The target was a coiled coil domain-containing protein from unclassified Deltaproteobacteria, and the sequence used may represent only one of its domains. Its binding site lay on helices, where charged side chains were interspersed with alanines and isoleucines. The binder was a helical minibinder of 94 residues. All structures and binding outcomes described here were computed, and none came from an assay.

Target sequence: MDEKVVYLEKMQAQVKDWSAKIDALIVKADKAAVQKKARYQEQIRTLQAKKKIAEERLQILRTAGEGAWHDAKEAMEKISGDIRGAFDKFLHGEEDKGI

Starting binder sequence: MSEKELKSRASRFAIRAMKGLDKVIDNTKSAESRLALYNAEISLLKIVRNLDSKASLRKLKKLLKAQAEKNKGNPDFVKWAAKNIADIDRILAA

Predicted starting complex, target first:
Amino acid sequence: MDEKVVYLEKMQAQVKDWSAKIDALIVKADKAAVQKKARYQEQIRTLQAKKKIAEERLQILRTAGEGAWHDAKEAMEKISGDIRGAFDKFLHGEEDKGI
Amino acid sequence: MSEKELKSRASRFAIRAMKGLDKVIDNTKSAESRLALYNAEISLLKIVRNLDSKASLRKLKKLLKAQAEKNKGNPDFVKWAAKNIADIDRILAA
Repeated sequence: MDEKVVYLEKMQAQVKDWSAKIDALIVKADKAAVQKKARYQEQIRTLQAKKKIAEERLQILRTAGEGAWHDAKEAMEKISGDIRGAFDKFLHGEEDKGI
Repeated sequence: MSEKELKSRASRFAIRAMKGLDKVIDNTKSAESRLALYNAEISLLKIVRNLDSKASLRKLKKLLKAQAEKNKGNPDFVKWAAKNIADIDRILAA
């Protein structure tokens, strides 16, 4: 009970943080050289899609019964890891493991 | 079957389906193809979060069929979709 509430609050805050970070990347992409701009915009579209999936999975997690909670939490953690990996790829220009 | 039992079965089905789709997406190399699968997942999840009736399961089945046709060049996705359509049919027949 308390663990579920704490986790949900953490994930809600995380989604807000991702939204703010994506907004910052949009500004960065707008200022980028023409040759980089298309790549940055593609990566931003991927981040936006993944964030939207995380938002939907969070709604599912919020309503999950006791028997489904662990599996719903695993699905939320999977998309969270994919989003963190996608941010790392954007910032460092390294291979995207979450593709 | 009771409304409570239907929601419970639909919830477990949806979570298993999400895990399977993650594997399909992870094995899809093209960025354009992956984005199409993310958008398909978003559409599916909007139905999934409100799975409360046989009607909503039939709606999900229709969307899975449409997405399988749209993504017929991705055999892993088609196989995943067919498996989940069969699971929905089993729930509807119960």

Two binder helices formed the starting interface. Helix 1 made salt bridges to the target's Arg57, Asp71, Glu74 and Lys78, while helix 2 ran along the target from Arg45 to Gln59. Each mutant was made from, and compared with, the best design so far, called the reference.

The D26K mutation reversed a charge on helix 1, where Asp26 formed a salt bridge with target Lys78 but also lay near the like-charged target Asp82. This mutant was predicted to bind less tightly than the reference. Lys26 found no lasting partner, which suggested that the bridge was worth more than any relief from repulsion. The starting design remained the reference.

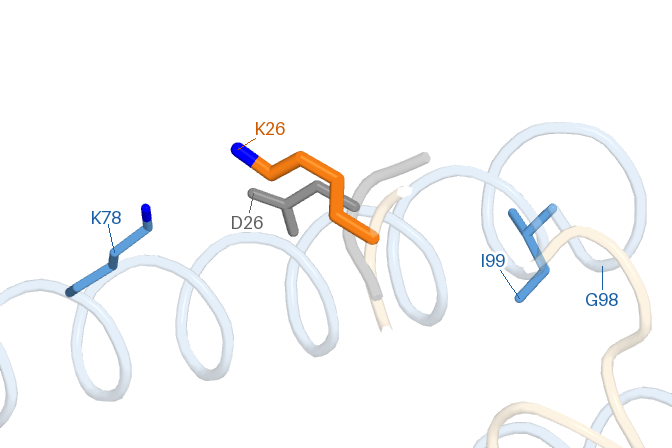
D26K is shown near target Lys78, with the old side chain in gray, the new one in orange and target residues in blue. These views use one predicted model apiece and draw its polar contacts as dashes; only those that persist from model to model count as bonds in the text.

On helix 2, Y38H replaced a tyrosine that rested against the target's Ala49, Lys50 and Ile53. Set against the reference, the mutant was about equal in computed binding. His38 kept all three neighbors and formed a hydrogen bond to Lys50, so one polar ring apparently could stand in for another. Tyrosine was retained.

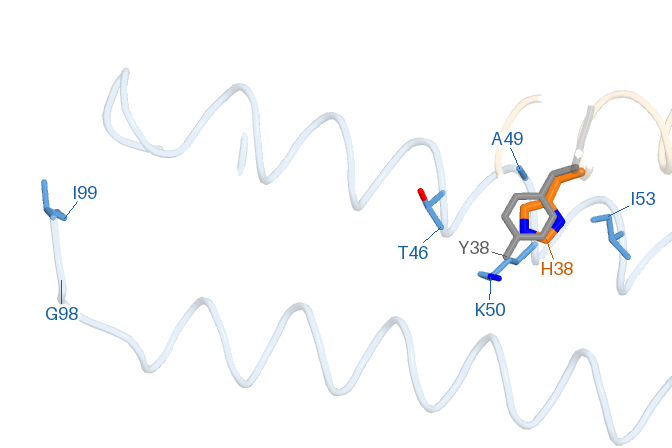
Y38H is shown with target Thr46, Ala49, Lys50 and Ile53.

M18Q put an amide in place of a helix 1 methionine that leaned on target Arg57. The mutation appeared beneficial to predicted binding, and the mutant became the reference. Gln18 only grazed the target's Arg57 and Ile60. Elsewhere, binder Leu45 gained contact with target Ile60, while binder Ile15 lost target Ala68 and binder Lys19 lost its bridge to target Asp71. A polar side chain may have suited the charged surroundings better, or the helices may have settled differently, but these mixed changes offered no single explanation.

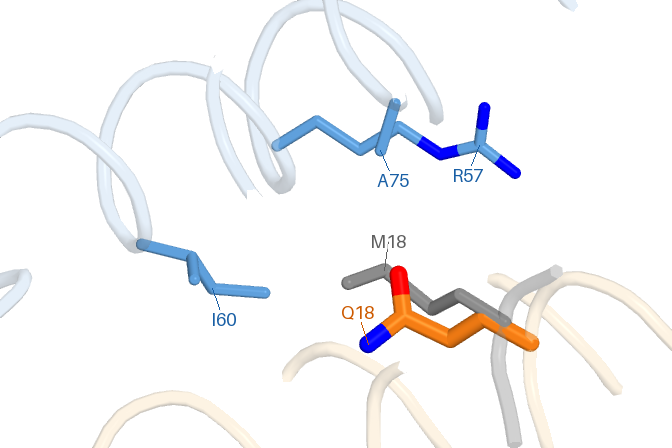
M18Q is shown with target Arg57, Ile60 and Ala75.

V78Q altered a helix 4 valine that had no persistent contact with the target. After this mutation, the modelled binder held on about as tightly as the reference did. Gln78 also stayed clear of the target, which probably explained why the added polarity mattered so little. It was not kept.

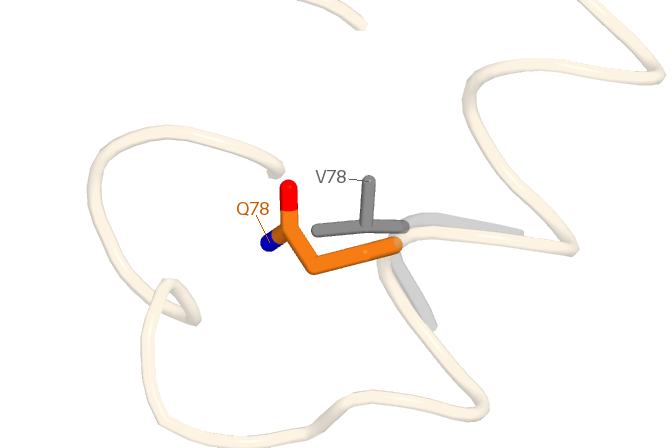
V78Q is shown with no target residue near enough to draw.

L45G removed the side chain of a helix 2 leucine that nestled among the target's Ile53, Glu56 and Ile60. With this mutation included, the binder was expected to underperform the reference by a wide margin. It could not be placed on the target with confidence, so no new contacts could be assigned. The likely costs were the loss of hydrophobic packing and the flexibility that glycine brings to a helix. Leucine stayed.

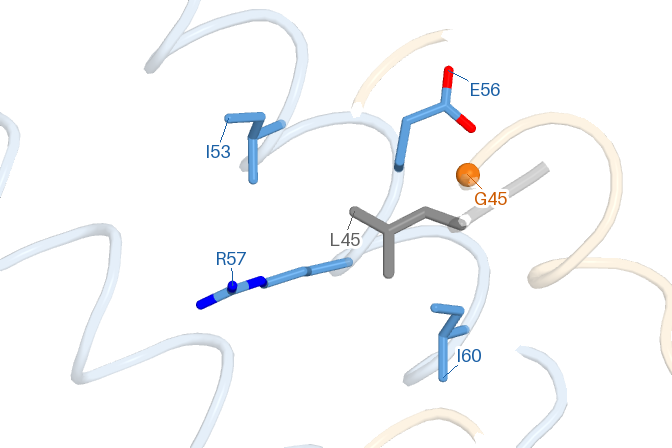
L45G is shown with target Ile53, Glu56, Arg57 and Ile60.

One turn along helix 2, V48M lengthened a side chain that just brushed target Ile60. On evaluation, this binder was predicted to bind more weakly than the reference. Met48 made no stable contact of its own, and binder Leu45 lost its contact with Ile60. The longer side chain may have disturbed the local fit, and it was discarded.

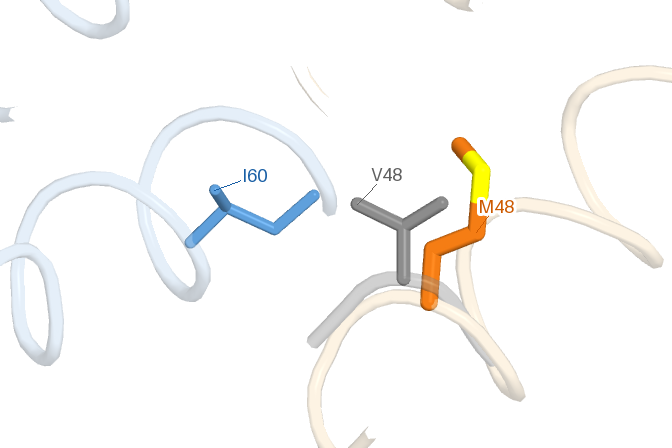
V48M is shown beside target Ile60.

R49T replaced a helix 2 arginine that formed a salt bridge with target Glu56 and lay against target Gln59 and Ile60. The mutant was predicted to bind far less tightly than the reference. Thr49 scarcely reached Glu56 and Ile60. Arginine offers a positive charge at the end of a long chain that can itself pack, and the short, neutral threonine presumably could fill neither role. Arg49 was retained.

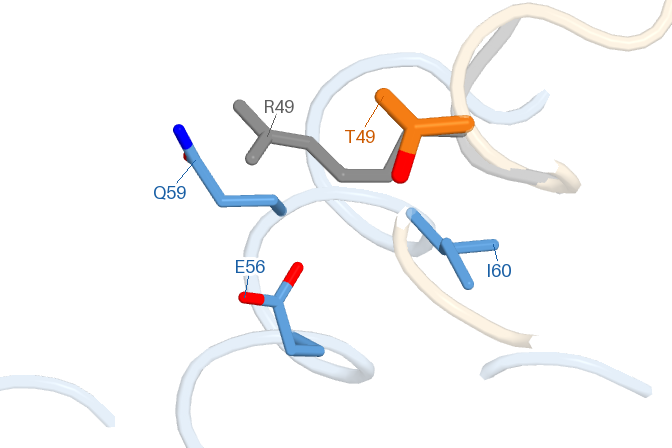
R49T is shown with target Glu56, Gln59 and Ile60.

Y38E exchanged the helix 2 tyrosine for an acid. In the current reference, Tyr38 contacted the target's Ala49, Lys50 and Ile53 and also formed a hydrogen bond to Lys50. When the two designs were compared, the mutant's computed binding was superior. Glu38 gave up Ala49 but stayed against Lys50 and Ile53, and it now formed a salt bridge with the lysine. Binder Ile42 picked up target Ala49, while binder Leu45 lost target Ile60, so that particular leucine contact was evidently dispensable. Charge pairing was the likeliest source of the gain. The design carrying M18Q+Y38E became the reference.

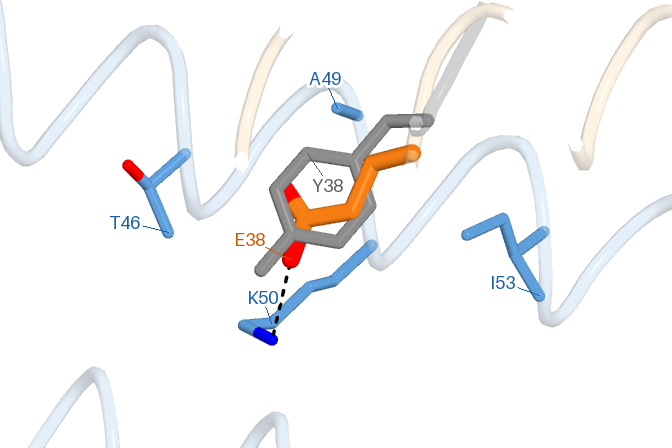
Y38E is shown with target Thr46, Ala49, Lys50 and Ile53.

I15L moved the branch point of a helix 1 side chain that sat against target Asp71. The mutation appeared inconsequential for predicted binding. Leu15 touched the same aspartate, suggesting that this contact did not depend on the exact shape of the hydrocarbon. Isoleucine was kept.

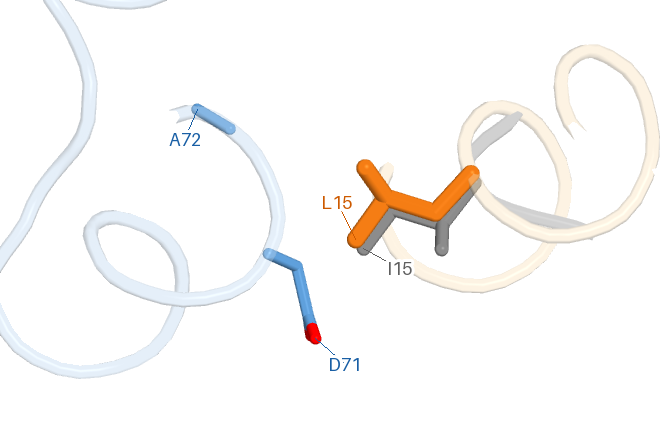
I15L is shown with target Asp71 and Ala72.

R49A cut back to a methyl group the helix 2 arginine that bridged to target Glu56 and lay along target Gln59 and Ile60. After this mutation, the modelled binder held on much more loosely than the reference did. Ala49 retained only a glancing contact with Ile60. Because alanine favors helices, poor helix formation was an unlikely common cause of this result and that of R49T. Both pointed instead to the lost charge and reach of arginine, which stayed in place.

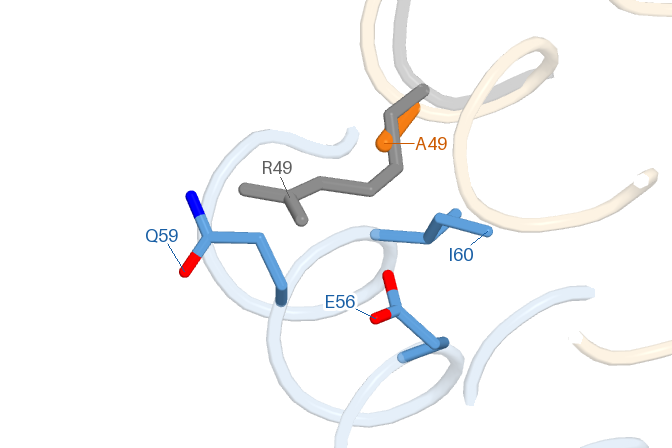
R49A is shown with target Glu56, Gln59 and Ile60.

N84T swapped one small polar residue for another on helix 4, where Asn84 had no regular partner on the target. With this mutation included, the binder was expected to track the reference closely. Thr84 found no partner either, consistent with a position outside the interface, and the mutation was not carried forward.

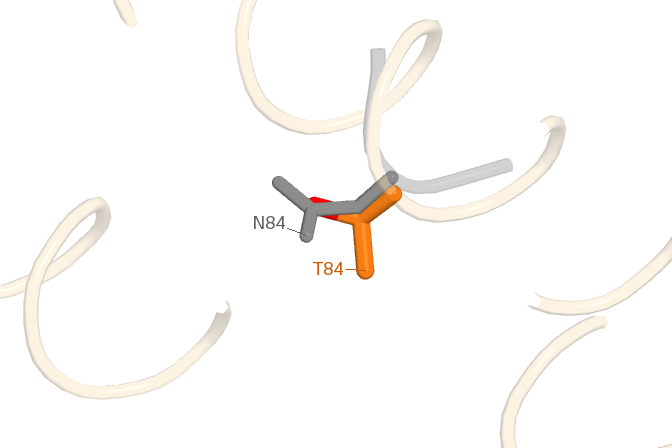
N84T is shown with no target residue within drawing range.

N39Y placed a large aromatic ring on helix 2, where Asn39 lightly touched target Ala49. Once evaluated, this binder was predicted to bind about as strongly as the reference. Tyr39 made only the same marginal contact, so its extra surface apparently found nothing to cover. The reference was unchanged.

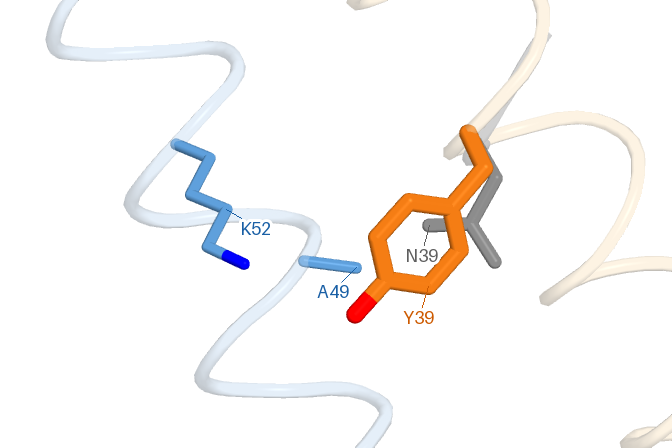
N39Y is shown with target Ala49 and Lys52.

K79A removed a positive charge from helix 4, at a lysine that did not durably engage the target. This mutant was predicted to bind about as tightly as the reference. Ala79 was equally uninvolved and was not adopted. Together with V78Q and N84T, the result suggested that these helix 4 positions contributed little to recognition.

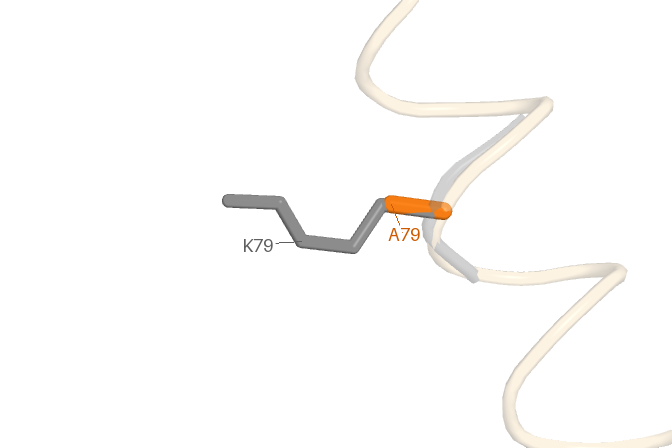
K79A is shown with no target residue close enough to appear.

E38H put histidine in place of the helix 2 glutamate that touched target Ile53 and paired with target Lys50. Set against the reference, the mutant was far inferior in computed binding. His38 contacted the target's Ala49, Lys50 and Ile53, but offered the lysine a hydrogen bond in place of a salt bridge. Histidine had earlier matched tyrosine, which also lacked a negative charge. Here it displaced a charged partner for Lys50, and this probably explained why the same residue now carried a cost. Glu38 was retained.

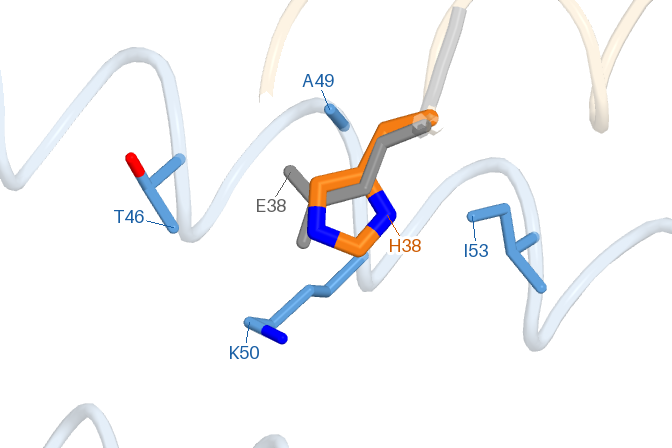
E38H is shown with target Thr46, Ala49, Lys50 and Ile53.

L35Q introduced an amide on helix 2, where Leu35 lay against target Arg45. The mutation appeared detrimental to predicted binding, and Gln35 made only faint contact with the arginine. Although arginine is charged at its tip, its methylene groups provide a nonpolar surface, which leucine may have covered better than glutamine could. Leucine was kept.

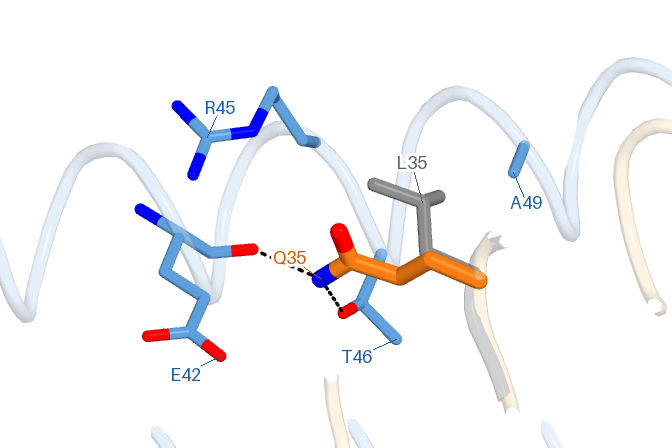
L35Q is shown with target Glu42, Arg45, Thr46 and Ala49.

L45M substituted an unbranched hydrophobic side chain for the helix 2 leucine, which in this reference contacted the target's Ile53 and Glu56. After this mutation, the modelled binder held the target far more loosely than the reference did. Met45 still met Glu56 but lost Ile53, and binder Lys46 lost its own contact with Glu56. Taken with L45G, this implied that the position depended on the shape of leucine as well as its hydrophobicity. The mutation was discarded.

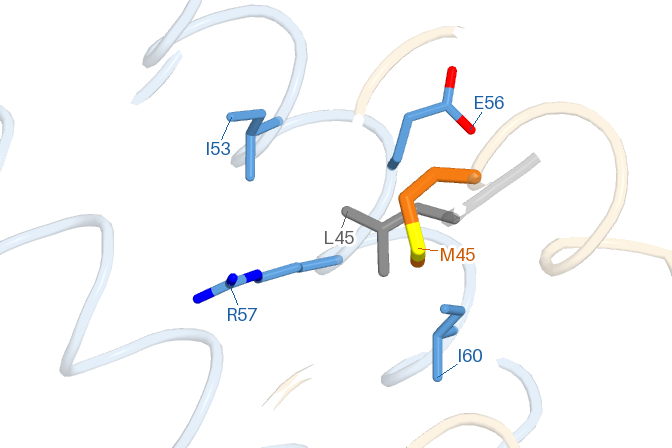
L45M is shown with target Ile53, Glu56, Arg57 and Ile60.

R34F placed an aromatic ring on helix 2, where Arg34 lay near the like-charged target Lys89. With this mutation included, the binder was expected to fall far short of the reference. No reliable arrangement of the complex emerged, and the old contacts did not explain the loss, since removing a repulsion should ordinarily help. A bulky nonpolar ring may have been poorly suited to this polar neighborhood. Arginine stayed.

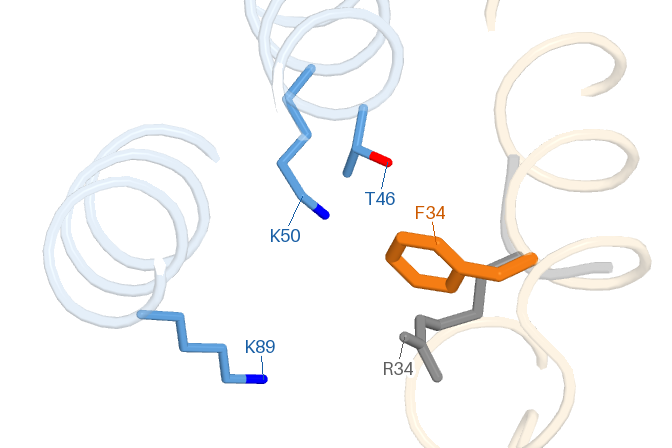
R34F is shown with target Thr46, Lys50 and Lys89.

E38V put a short, branched hydrocarbon in place of the helix 2 glutamate that bridged to target Lys50 and touched target Ile53. On evaluation, this binder was predicted to bind much more weakly than the reference. Val38 sat against the target's Ala49 and Ile53 but no longer engaged Lys50. Tyrosine, histidine and valine had thus all fared worse than glutamate, supporting the inference that charge counted for more here than nonpolar contact. Glutamate was kept.

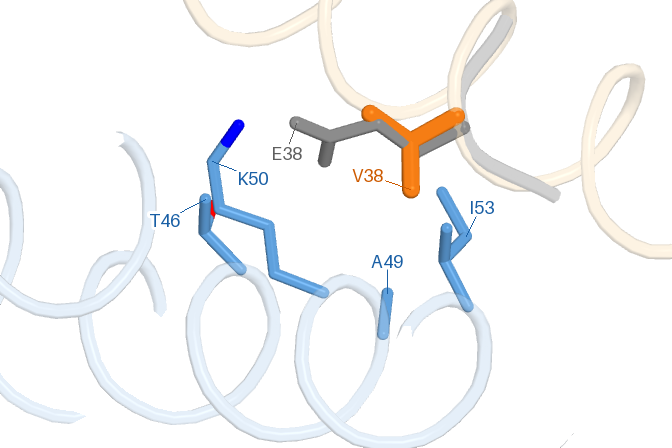
E38V is shown with target Thr46, Ala49, Lys50 and Ile53.

R34K exchanged one basic residue for another at the helix 2 position near target Lys89. The mutant was predicted to bind about as tightly as the reference. Lys34 had no sustained contact with the target, so losing the close approach of like charges brought no evident benefit. The contrast with phenylalanine suggested that a flexible, charged side chain suited this position even without a partner. The mutation was not adopted.

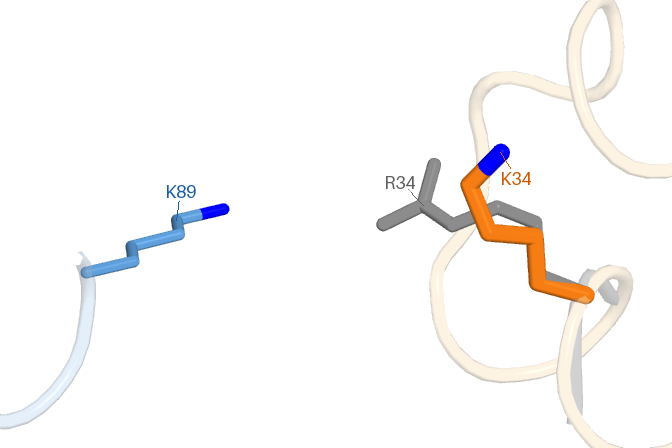
R34K is shown near target Lys89.

The best design overall carried M18Q+Y38E. It was predicted to bind far better than the starting design, and its interface was modelled with confidence.

Final binder sequence: MSEKELKSRASRFAIRAQKGLDKVIDNTKSAESRLALENAEISLLKIVRNLDSKASLRKLKKLLKAQAEKNKGNPDFVKWAAKNIADIDRILAA

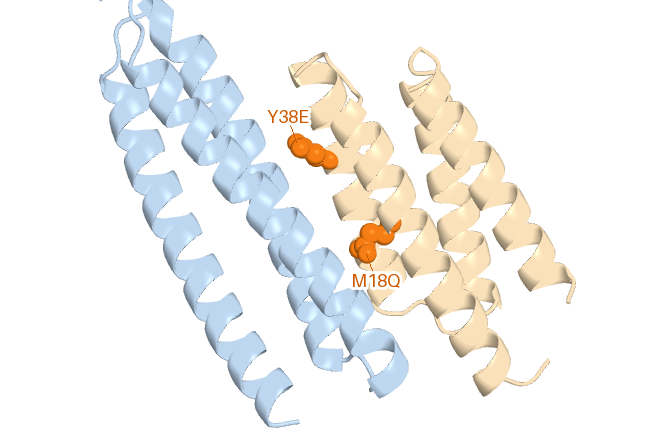
The whole final complex is shown with the target in pale blue, the binder in pale orange and the side chains changed by M18Q+Y38E as orange spheres.

Against this target, the predictions favored a helix that covered target Ile53 with well-fitted side chains and matched the charges around it. On binder helix 2, this meant leucine at position 45, an acid at position 38 to pair with target Lys50, and a long, basic arginine at position 49 to reach target Glu56. Hydrophobic Leu35 was preferred to glutamine against target Arg45. On helix 1, the predictions favored an acid at position 26 opposite target Lys78, and glutamine over methionine at position 18. The final model also placed binder Ile42 against the target's Ala49, Lys52 and Ile53, paired binder Asp22 and Glu41 with target Arg57, and paired binder Lys19 with target Asp71 and Glu74, although no mutant tested these positions.

The binder changes to avoid, according to the predictions, were shortening Arg49, neutralizing Glu38, reversing the charge of Asp26, replacing Leu45 with glycine or even methionine, and introducing phenylalanine at position 34 or methionine at position 48. The mutations tried at positions 15 and 39 and on helix 4 made little difference. Added bulk brought no gain in predicted binding, which appeared to rest on complementary charges set around a closely fitted hydrophobic center.